The starting design was an 89-residue helical minibinder against a toxin from Sphingopyxis, possibly a single domain of that protein.

Target sequence: MAVRPEAEADIEDVADYTIEQWGAEQARHYVSDLRKAIEGLATNGLRHREEADVFPGLRRARSGHHLIFYLIDDERVDVLRLLHERRDAMRHLKG

Starting binder sequence: MKSKEEKIAEKLENFKSELENIVKKYEDDEDKKFSKEDIKKAKKIKKKYKKLKKEAEKILNDEEYQKVMGENRDIMWSIIDILERIENQ

Folding the sequences together gives this model.
Amino acid sequence: MAVRPEAEADIEDVADYTIEQWGAEQARHYVSDLRKAIEGLATNGLRHREEADVFPGLRRARSGHHLIFYLIDDERVDVLRLLHERRDAMRHLKG
Amino acid sequence: MKSKEEKIAEKLENFKSELENIVKKYEDDEDKKFSKEDIKKAKKIKKKYKKLKKEAEKILNDEEYQKVMGENRDIMWSIIDILERIENQ
């Protein structure tokens, strides 16, 4: 599994988001679920729909209020970005 | 001599250990809140951790970066988890 530098920064931003939203127990649960979703892509990554009209081979998976954008080829996962669901909607607004 | 990757991995392990030492002070009493000084120390460690990851991006090629980050993924998740415990009072 590869995680792009931009996605590493996005993970840190998600962690900061949870600090602002919730107390420790709920924030740790949210981040634990995010970890499971990312690590599970190696097993389940082909089950999520392809967003080929955005970017060839692009897939997304949801964890809470965040979307994980990734590529998968021959069971190799490449995590590109993690974006809040509202930002994803704005990025897909008609141009 | 230590490689760039080994130096980065060592720093990541040190950050995890520093945060663990903070948490260790509170393990005997679940009701005890982290002191303002320990929260401040944890935030300082978080800043250094983020800076190290940005430095790694600049000084490592893509293969080296993915190797060091992949080999230390569990350490980095632990750092995030411990920071969440300390900062979210």

All structures here were modelled, and each effect on binding was a computational judgement of the interface rather than a measurement.

The binder sat on the toxin with its second and third helices. From helix 2, Lys46, Lys50 and Lys53 formed salt bridges with an acidic stripe on the target, made of Glu8, Glu12 and Asp16. Helix 3 ran from the target's N-terminus to its Ile19 and Ala24, with the binder's Trp77 resting midway on target Ile11, Val31, Arg35 and Ile38.

## Mutant 1: R73S, W77Y, D81E

This mutant was predicted to perform far worse than the baseline, the starting design. Binder Arg73 had paired with target Glu8, Asp81 with target Arg28, and Trp77 had covered the largely hydrophobic patch. Tyrosine offers less nonpolar surface than tryptophan, which may have mattered, but no reliable pose emerged to separate the three effects.

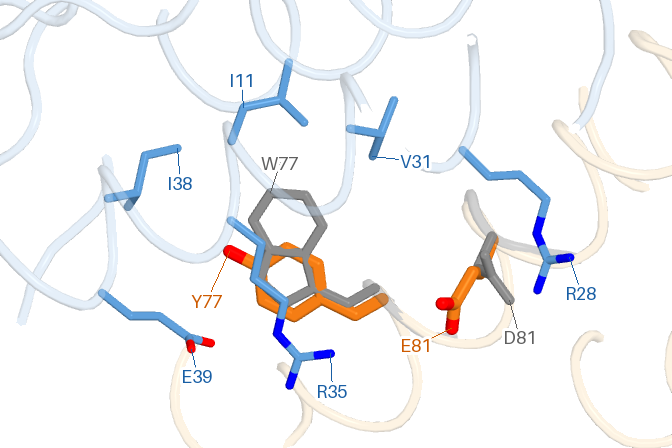
W77Y and D81E laid onto the baseline pose near target Ile11, Arg28, Val31 and Arg35, with old side chains gray, new ones orange and target residues blue. Only one of the repeated predictions is pictured each time, with dashes for its possible hydrogen bonds; some don't hold up in repeat predictions, and the text doesn't count them.

## Mutant 2: D74N, N88F

With this pair, the predicted hold on the target was much weaker. Asparagine removed the charge through which binder Asp74 had paired with target Arg35, though also its repulsion from Glu39. Phenylalanine may have been too bulky where Asn88 had lain against target Ile19, Gly23 and Ala24. The placement was too uncertain to tell.

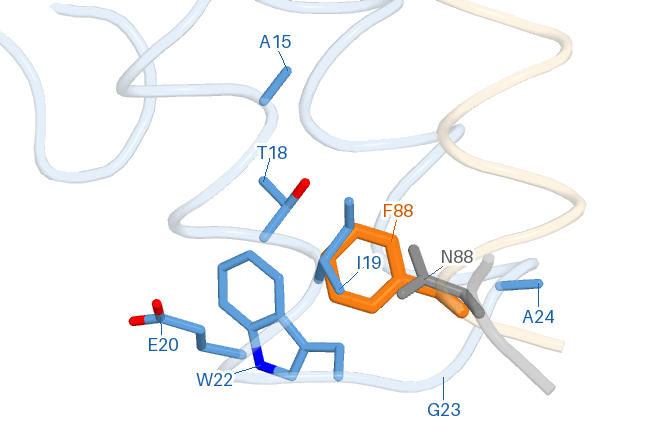
N88F overlaid on the baseline pose near target Ile19, Gly23 and Ala24.

## Mutant 3: Y65V, Q66V, D74N

These changes seemed to hurt predicted binding badly. Binder Tyr65 had rested on target Pro5, while Gln66 had touched Ala2 and hydrogen-bonded to the Val3 backbone. Valine is short, has no polar side-chain group and is less comfortable in a helix. The Asp74 charge was gone too, and the complex had no dependable pose.

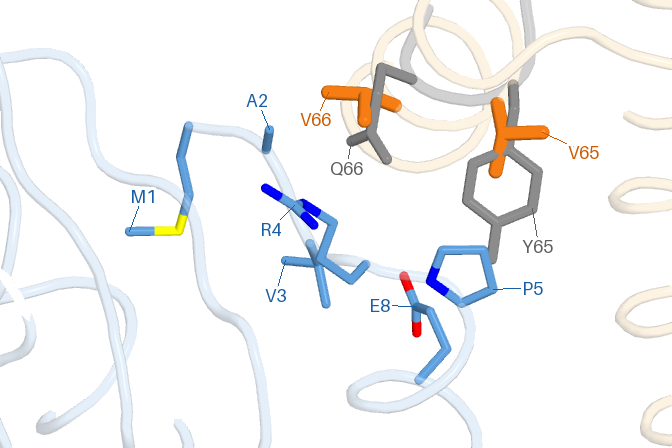
Y65V and Q66V on the baseline pose, beside target Ala2, Val3 and Pro5.

## Mutant 4: K46H, Y65L

Predicted affinity fell far below the baseline. Histidine, shorter and mostly neutral, was a poor stand-in for binder Lys46 in its salt bridge with target Asp16. Leucine lacked the flat ring that Tyr65 had offered target Pro5. Either loss could have contributed, as the new contacts could not be established.

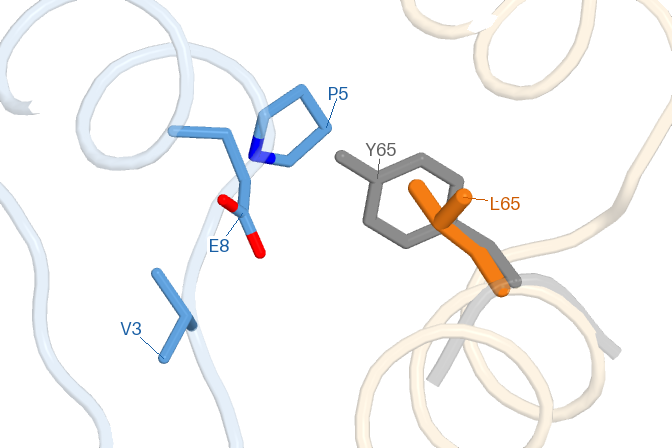
Y65L superimposed on the baseline pose near target Val3, Pro5 and Glu8.

## Mutant 5: K53H, R85W

When these were introduced, the modelled complex was much weaker and its arrangement unclear. Binder Lys53 had bridged target Glu8 and Glu12, a job that plausibly needs length and a steady positive charge. Replacing Arg85 removed a like-charge contact with target Arg28, but any benefit was invisible in this combination.

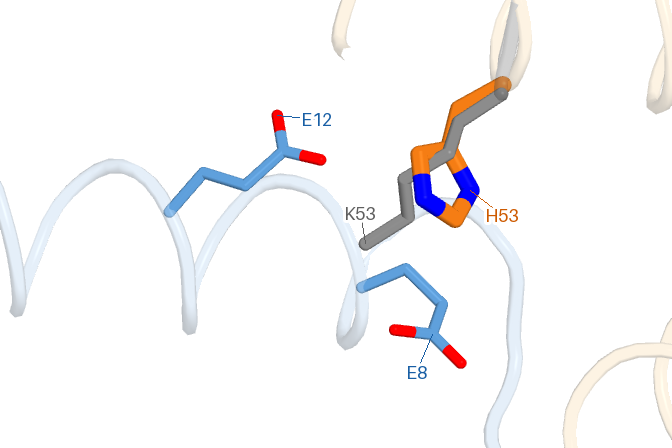
K53H laid onto the baseline pose, facing target Glu8 and Glu12.

## Mutant 6: K53N, E57F, N88W

Set against the baseline, this mutant's computed binding was greatly inferior. Asparagine left binder position 53 with no charge for the target's glutamates. Large aromatics also replaced Glu57, next to target Pro5, and Asn88, next to target Gly23. Whether they fitted was unknown, since the binder found no convincing position.

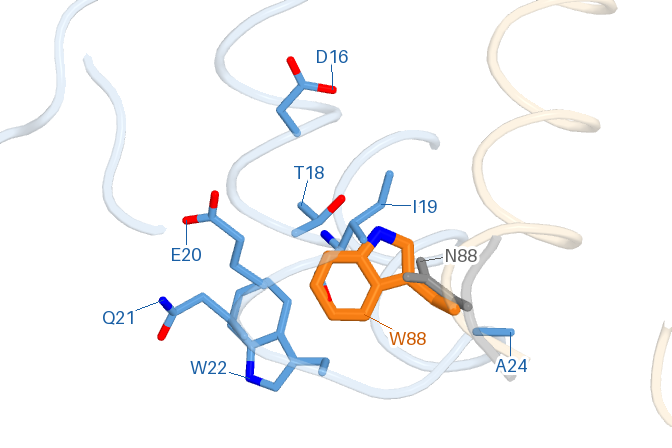
N88W placed on the baseline pose near target Ile19, Glu20 and Ala24.

## Mutant 7: K53A, W77Y, N88K

The prediction put this mutant far behind the baseline. Alanine stripped away binder Lys53's salt bridges, tyrosine shrank the ring over target Ile11 and Val31, and lysine added a charge near target Ala24. No trustworthy pose resulted, perhaps because the charged and hydrophobic contacts were disturbed together.

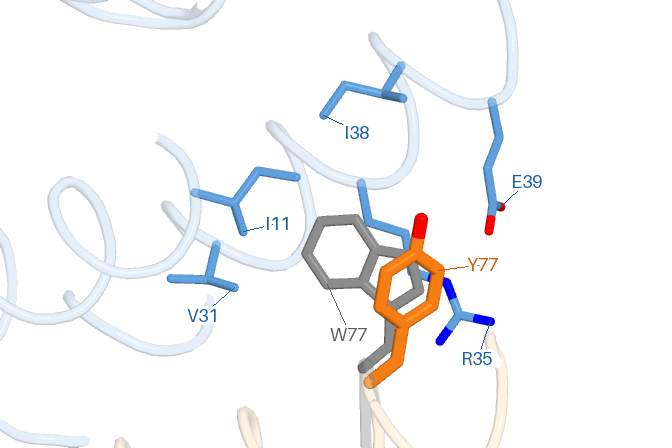
W77Y overlaid on the baseline pose among target Ile11, Val31, Arg35 and Ile38.

## Mutant 8: M69F, D74S

Here the modelled grip on the target was much weaker. Binder Met69 had only grazed target Glu8, and a rigid ring might have crowded that spot. Serine gave up Asp74's salt bridge to target Arg35. Without a settled pose, both explanations remained guesses.

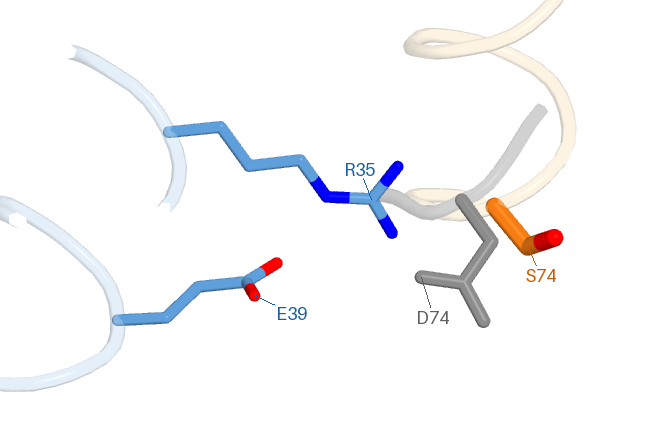
D74S on the baseline pose, beside target Arg35 and Glu39.

## Mutant 9: E57M, I80D, N88K

This combination seemed to do heavy damage to predicted binding. Binder Ile80 had lightly touched target Ile11, Ala15 and Val31, and a carboxylate among those nonpolar groups would probably be costly to desolvate. The contacts of Glu57 with target Pro5 and Asn88 with target Ile19 were also altered, and no clear pose showed which mattered.

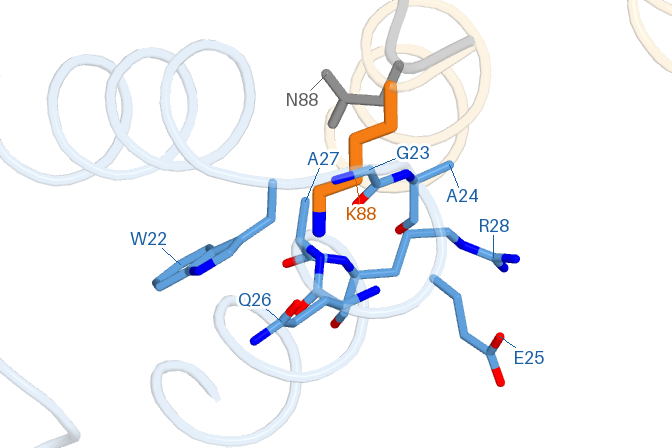
N88K superimposed on the baseline pose near target Gly23, Ala24 and Arg28.

## Mutant 10: Q66E, E87G

Computed affinity was sharply diminished, and the docking was uncertain. Glutamate kept the shape of binder Gln66 but could not donate a side-chain hydrogen bond, a possible problem beside the target's Val3 backbone. Glycine removed Glu87's contact with target Ile19 and may have loosened the end of helix 3.

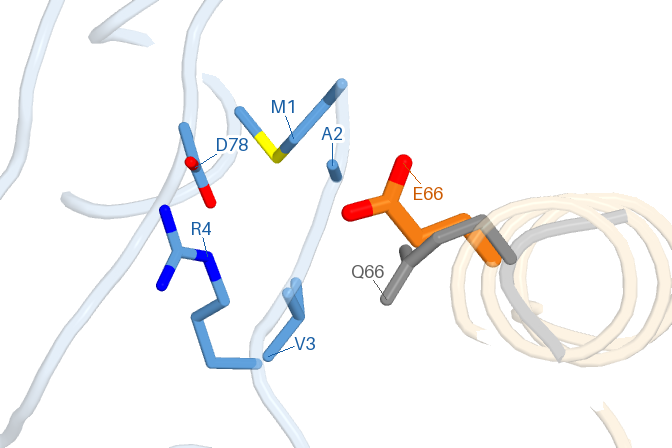
Q66E laid onto the baseline pose near target Ala2, Val3 and Asp78.

## Mutant 11: E57N, R73W, D74E

With these three, the predicted complex was far weaker. Asparagine shortened binder Glu57 beside target Pro5, and tryptophan put bulk where Arg73 had met target Val3 and Glu8. Glutamate kept Asp74's charge but might have carried it closer to target Glu39. No reliable structure supported any one explanation.

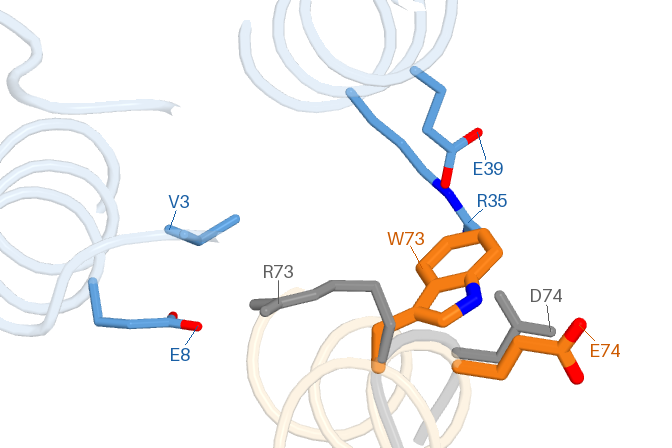
R73W and D74E on the baseline pose, with target Val3, Glu8, Arg35 and Glu39.

## Mutant 12: R73E, D81Y, E84K

Binding was computed to be much poorer than the baseline's. Tyrosine removed binder Asp81's salt bridge with target Arg28, while lysine replaced Glu84, which had hydrogen-bonded to target Thr18. Together these may have made the surface less welcoming to Arg28. The charge reversal at binder position 73 could not be judged separately, and the pose was unresolved.

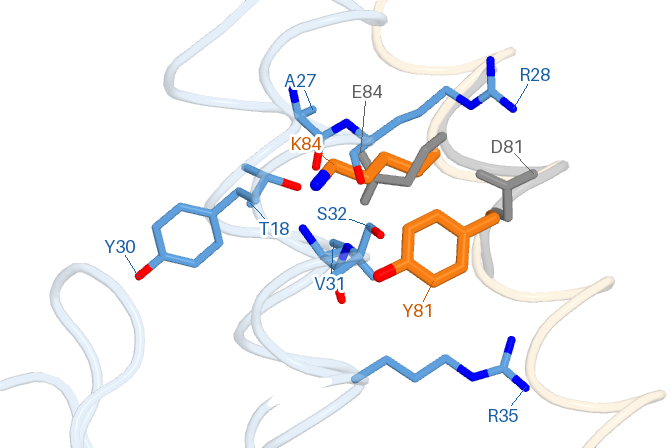
E84K and D81Y overlaid on the baseline pose near target Thr18, Arg28 and Val31.

## Mutant 13: E55K, W77Y, N88K

This mutant was expected to perform far worse than the baseline, and it lacked a credible pose. Binder Glu55 had made no consistent target contact, so suspicion fell more on the other two mutations. Both had also appeared in mutant 7, again leaving the smaller ring at 77 entangled with the new charge at 88.

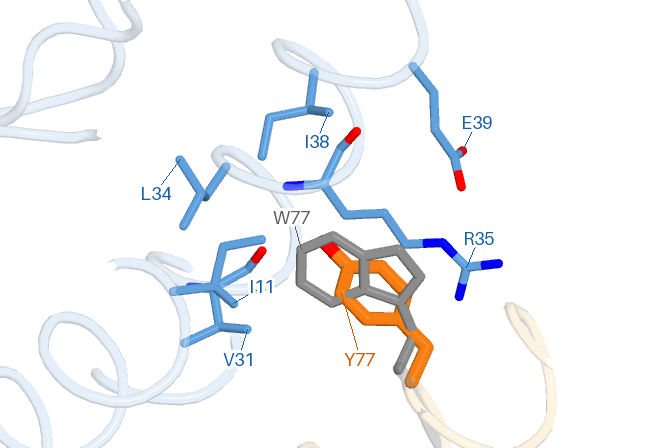
W77Y placed on the baseline pose near target Ile11, Val31, Leu34 and Ile38.

## Mutant 14: K50F, Q66H, W77Q

The predicted hold weakened greatly. Phenylalanine removed binder Lys50's charge beside target Glu12 and Asp16, histidine changed the group meeting the target's Val3 backbone, and glutamine replaced Trp77's broad ring with a polar chain. With three parts of the interface changed and no firm pose, the cause could not be isolated.

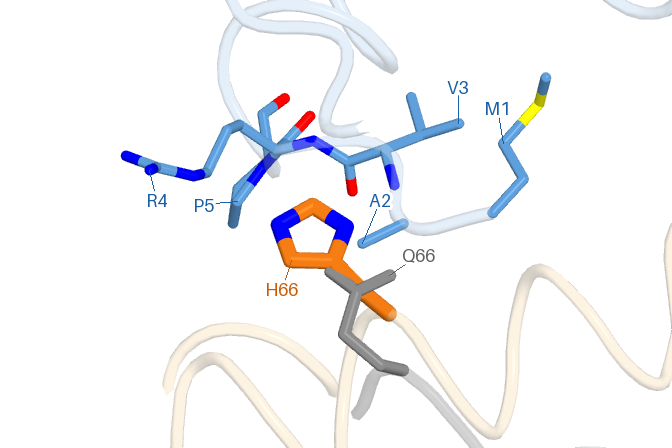
Q66H superimposed on the baseline pose beside target Met1, Ala2 and Val3.

## Mutant 15: K53R, E87R

This pair seemed to help predicted binding. Binder Arg53 kept the salt bridges to target Glu8 and Glu12 and now touched Ala9. Arg87 still lay against target Ile19 and added a hydrogen bond to its backbone. Arginine's reach and multiple hydrogen-bond donors plausibly suited both sites, though neither mutation was tested alone.

Elsewhere, binder Tyr49 gained a hydrogen bond to target Glu8, and Met76 settled against Glu8 and Ile11. Binder Lys50 lost its bridge to target Asp16, Trp77 lost touch with Ile38, and Asp74 no longer crowded Glu39. Both mutations were carried forward as the new baseline.

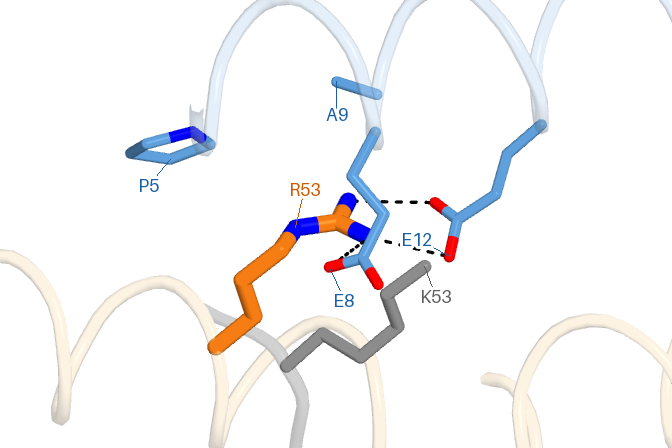
K53R beside target Pro5, Glu8, Ala9 and Glu12.

## Mutant 16: R73E, L83M, E84M

Predicted affinity improved over the new baseline, and the pose shifted. Binder Glu84 had been lying against target Ile19 and Arg28, and Met84 extended that contact to Ala15 and Val31. A flexible nonpolar chain probably suited this greasy surface better than a carboxylate. Met83 made no lasting contact, where Leu83 had just brushed target Ile19.

Binder Glu73 gave up arginine's salt bridge with target Glu8, but touched Ala2 and Val3 and hydrogen-bonded to the Val3 backbone. Arg53 also reached that backbone and Pro5, leaving Ala9, while Lys46 lost its bridge to target Asp16 and Tyr49 its bond to Glu8. R73E had also been part of mutant 12, so its company evidently mattered. All three mutations entered the baseline, with the credit undivided.

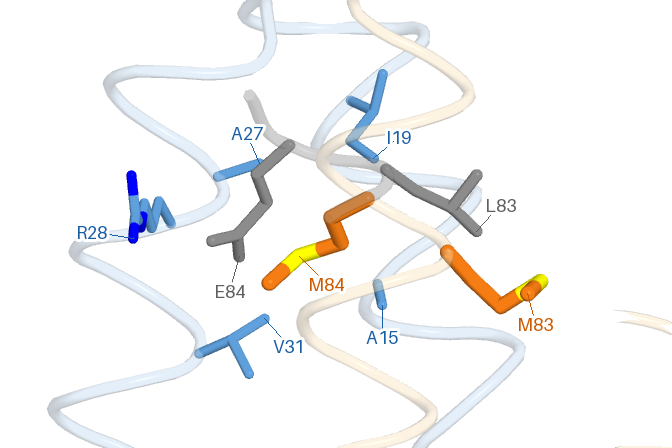
E84M and L83M near target Ala15, Ile19, Arg28 and Val31.

## Mutant 17: R53K, E57M, R87E

When these went in, the modelled complex was weaker. Binder Lys53 retained the Glu8 salt bridge and Val3 backbone bond on the target but lost its packing against Val3. Met57 escaped Glu57's repulsion from target Glu6 at the price of a salt bridge to Arg4. Glu87 kept touching target Ile19 but lost the bridge that Arg87 had by now formed with Asp16.

Binder Asp62 also lost its bridge to target Arg4, and Tyr65 its contacts with Val3 and Arg4. The loss of these charge pairs likely contributed, and the baseline stayed.

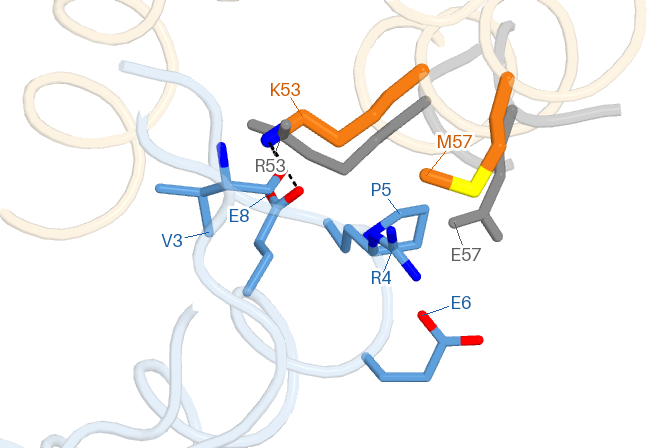
R53K and E57M near target Val3, Arg4, Pro5 and Glu8.

## Mutant 18: K54F, N88V

Computed binding was about the same as the baseline's. Binder Phe54 only skimmed target Pro5, which Lys54 had leaned on. Val88 added target Ile19 to the Ala24 contact that Asn88 had made, while binder Asp81 lost its bridge to target Arg28. The gains and losses may have cancelled, and neither mutation was kept.

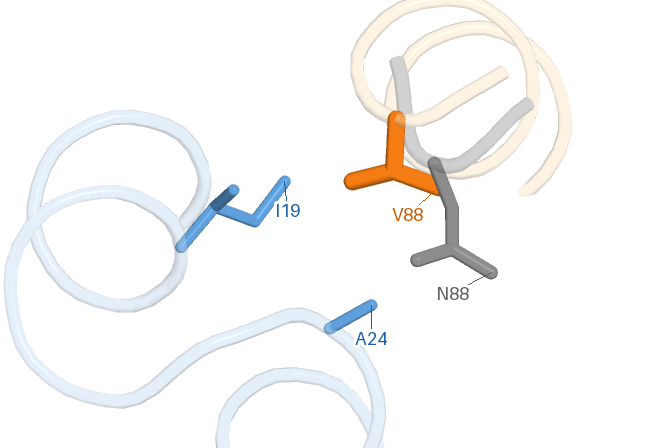
N88V beside target Ile19 and Ala24.

## The best design and what the target favored

The best design was mutant 16, carrying K53R, R73E, L83M, E84M and E87R. It was predicted to bind better than the start, with a confidently modelled interface.

Final binder sequence: MKSKEEKIAEKLENFKSELENIVKKYEDDEDKKFSKEDIKKAKKIKKKYKKLRKEAEKILNDEEYQKVMGENEDIMWSIIDIMMRIRNQ

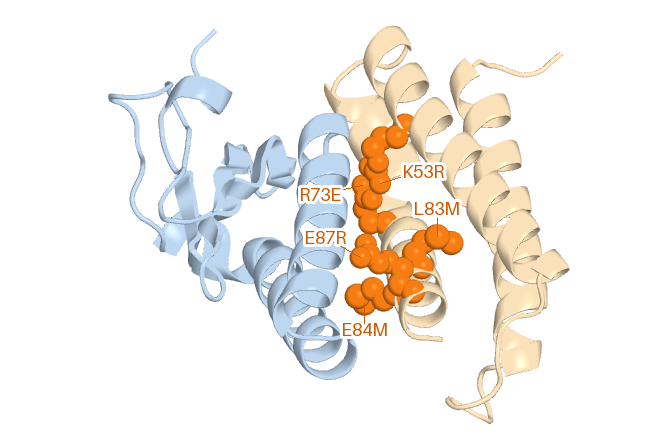
The final complex, with the target pale blue, the binder pale orange and side chains changed from the start as orange spheres.

The predictions favored a nonpolar centre on helix 3, with binder Met76, Trp77, Ile80 and Met84 covering target Ile11, Ala15, Ile19, Val31 and Ile38. Around it they favored matched charges: binder Lys50, Arg53 and Arg87 facing target Glu12, Glu8 and Asp16, binder Glu57 and Asp62 facing Arg4, and binder Glu30 and Asp81 facing Arg28. At the target's N-terminus, they favored side chains able to hydrogen-bond to backbone, as binder Arg53, Tyr65, Gln66 and Glu73 did.

The changes to avoid, on these predictions, were shrinking Trp77, removing the positive charge at binder position 53, putting a charge at 80, and replacing Tyr65, Gln66 or Asp74, although Asp74 had no steady contact in the final model. Positions 54 and 88 tolerated phenylalanine and valine together, whereas every mutant with a large residue at 88 fared poorly. Because mutations always came in groups, these were patterns across mutants rather than verdicts on single residues.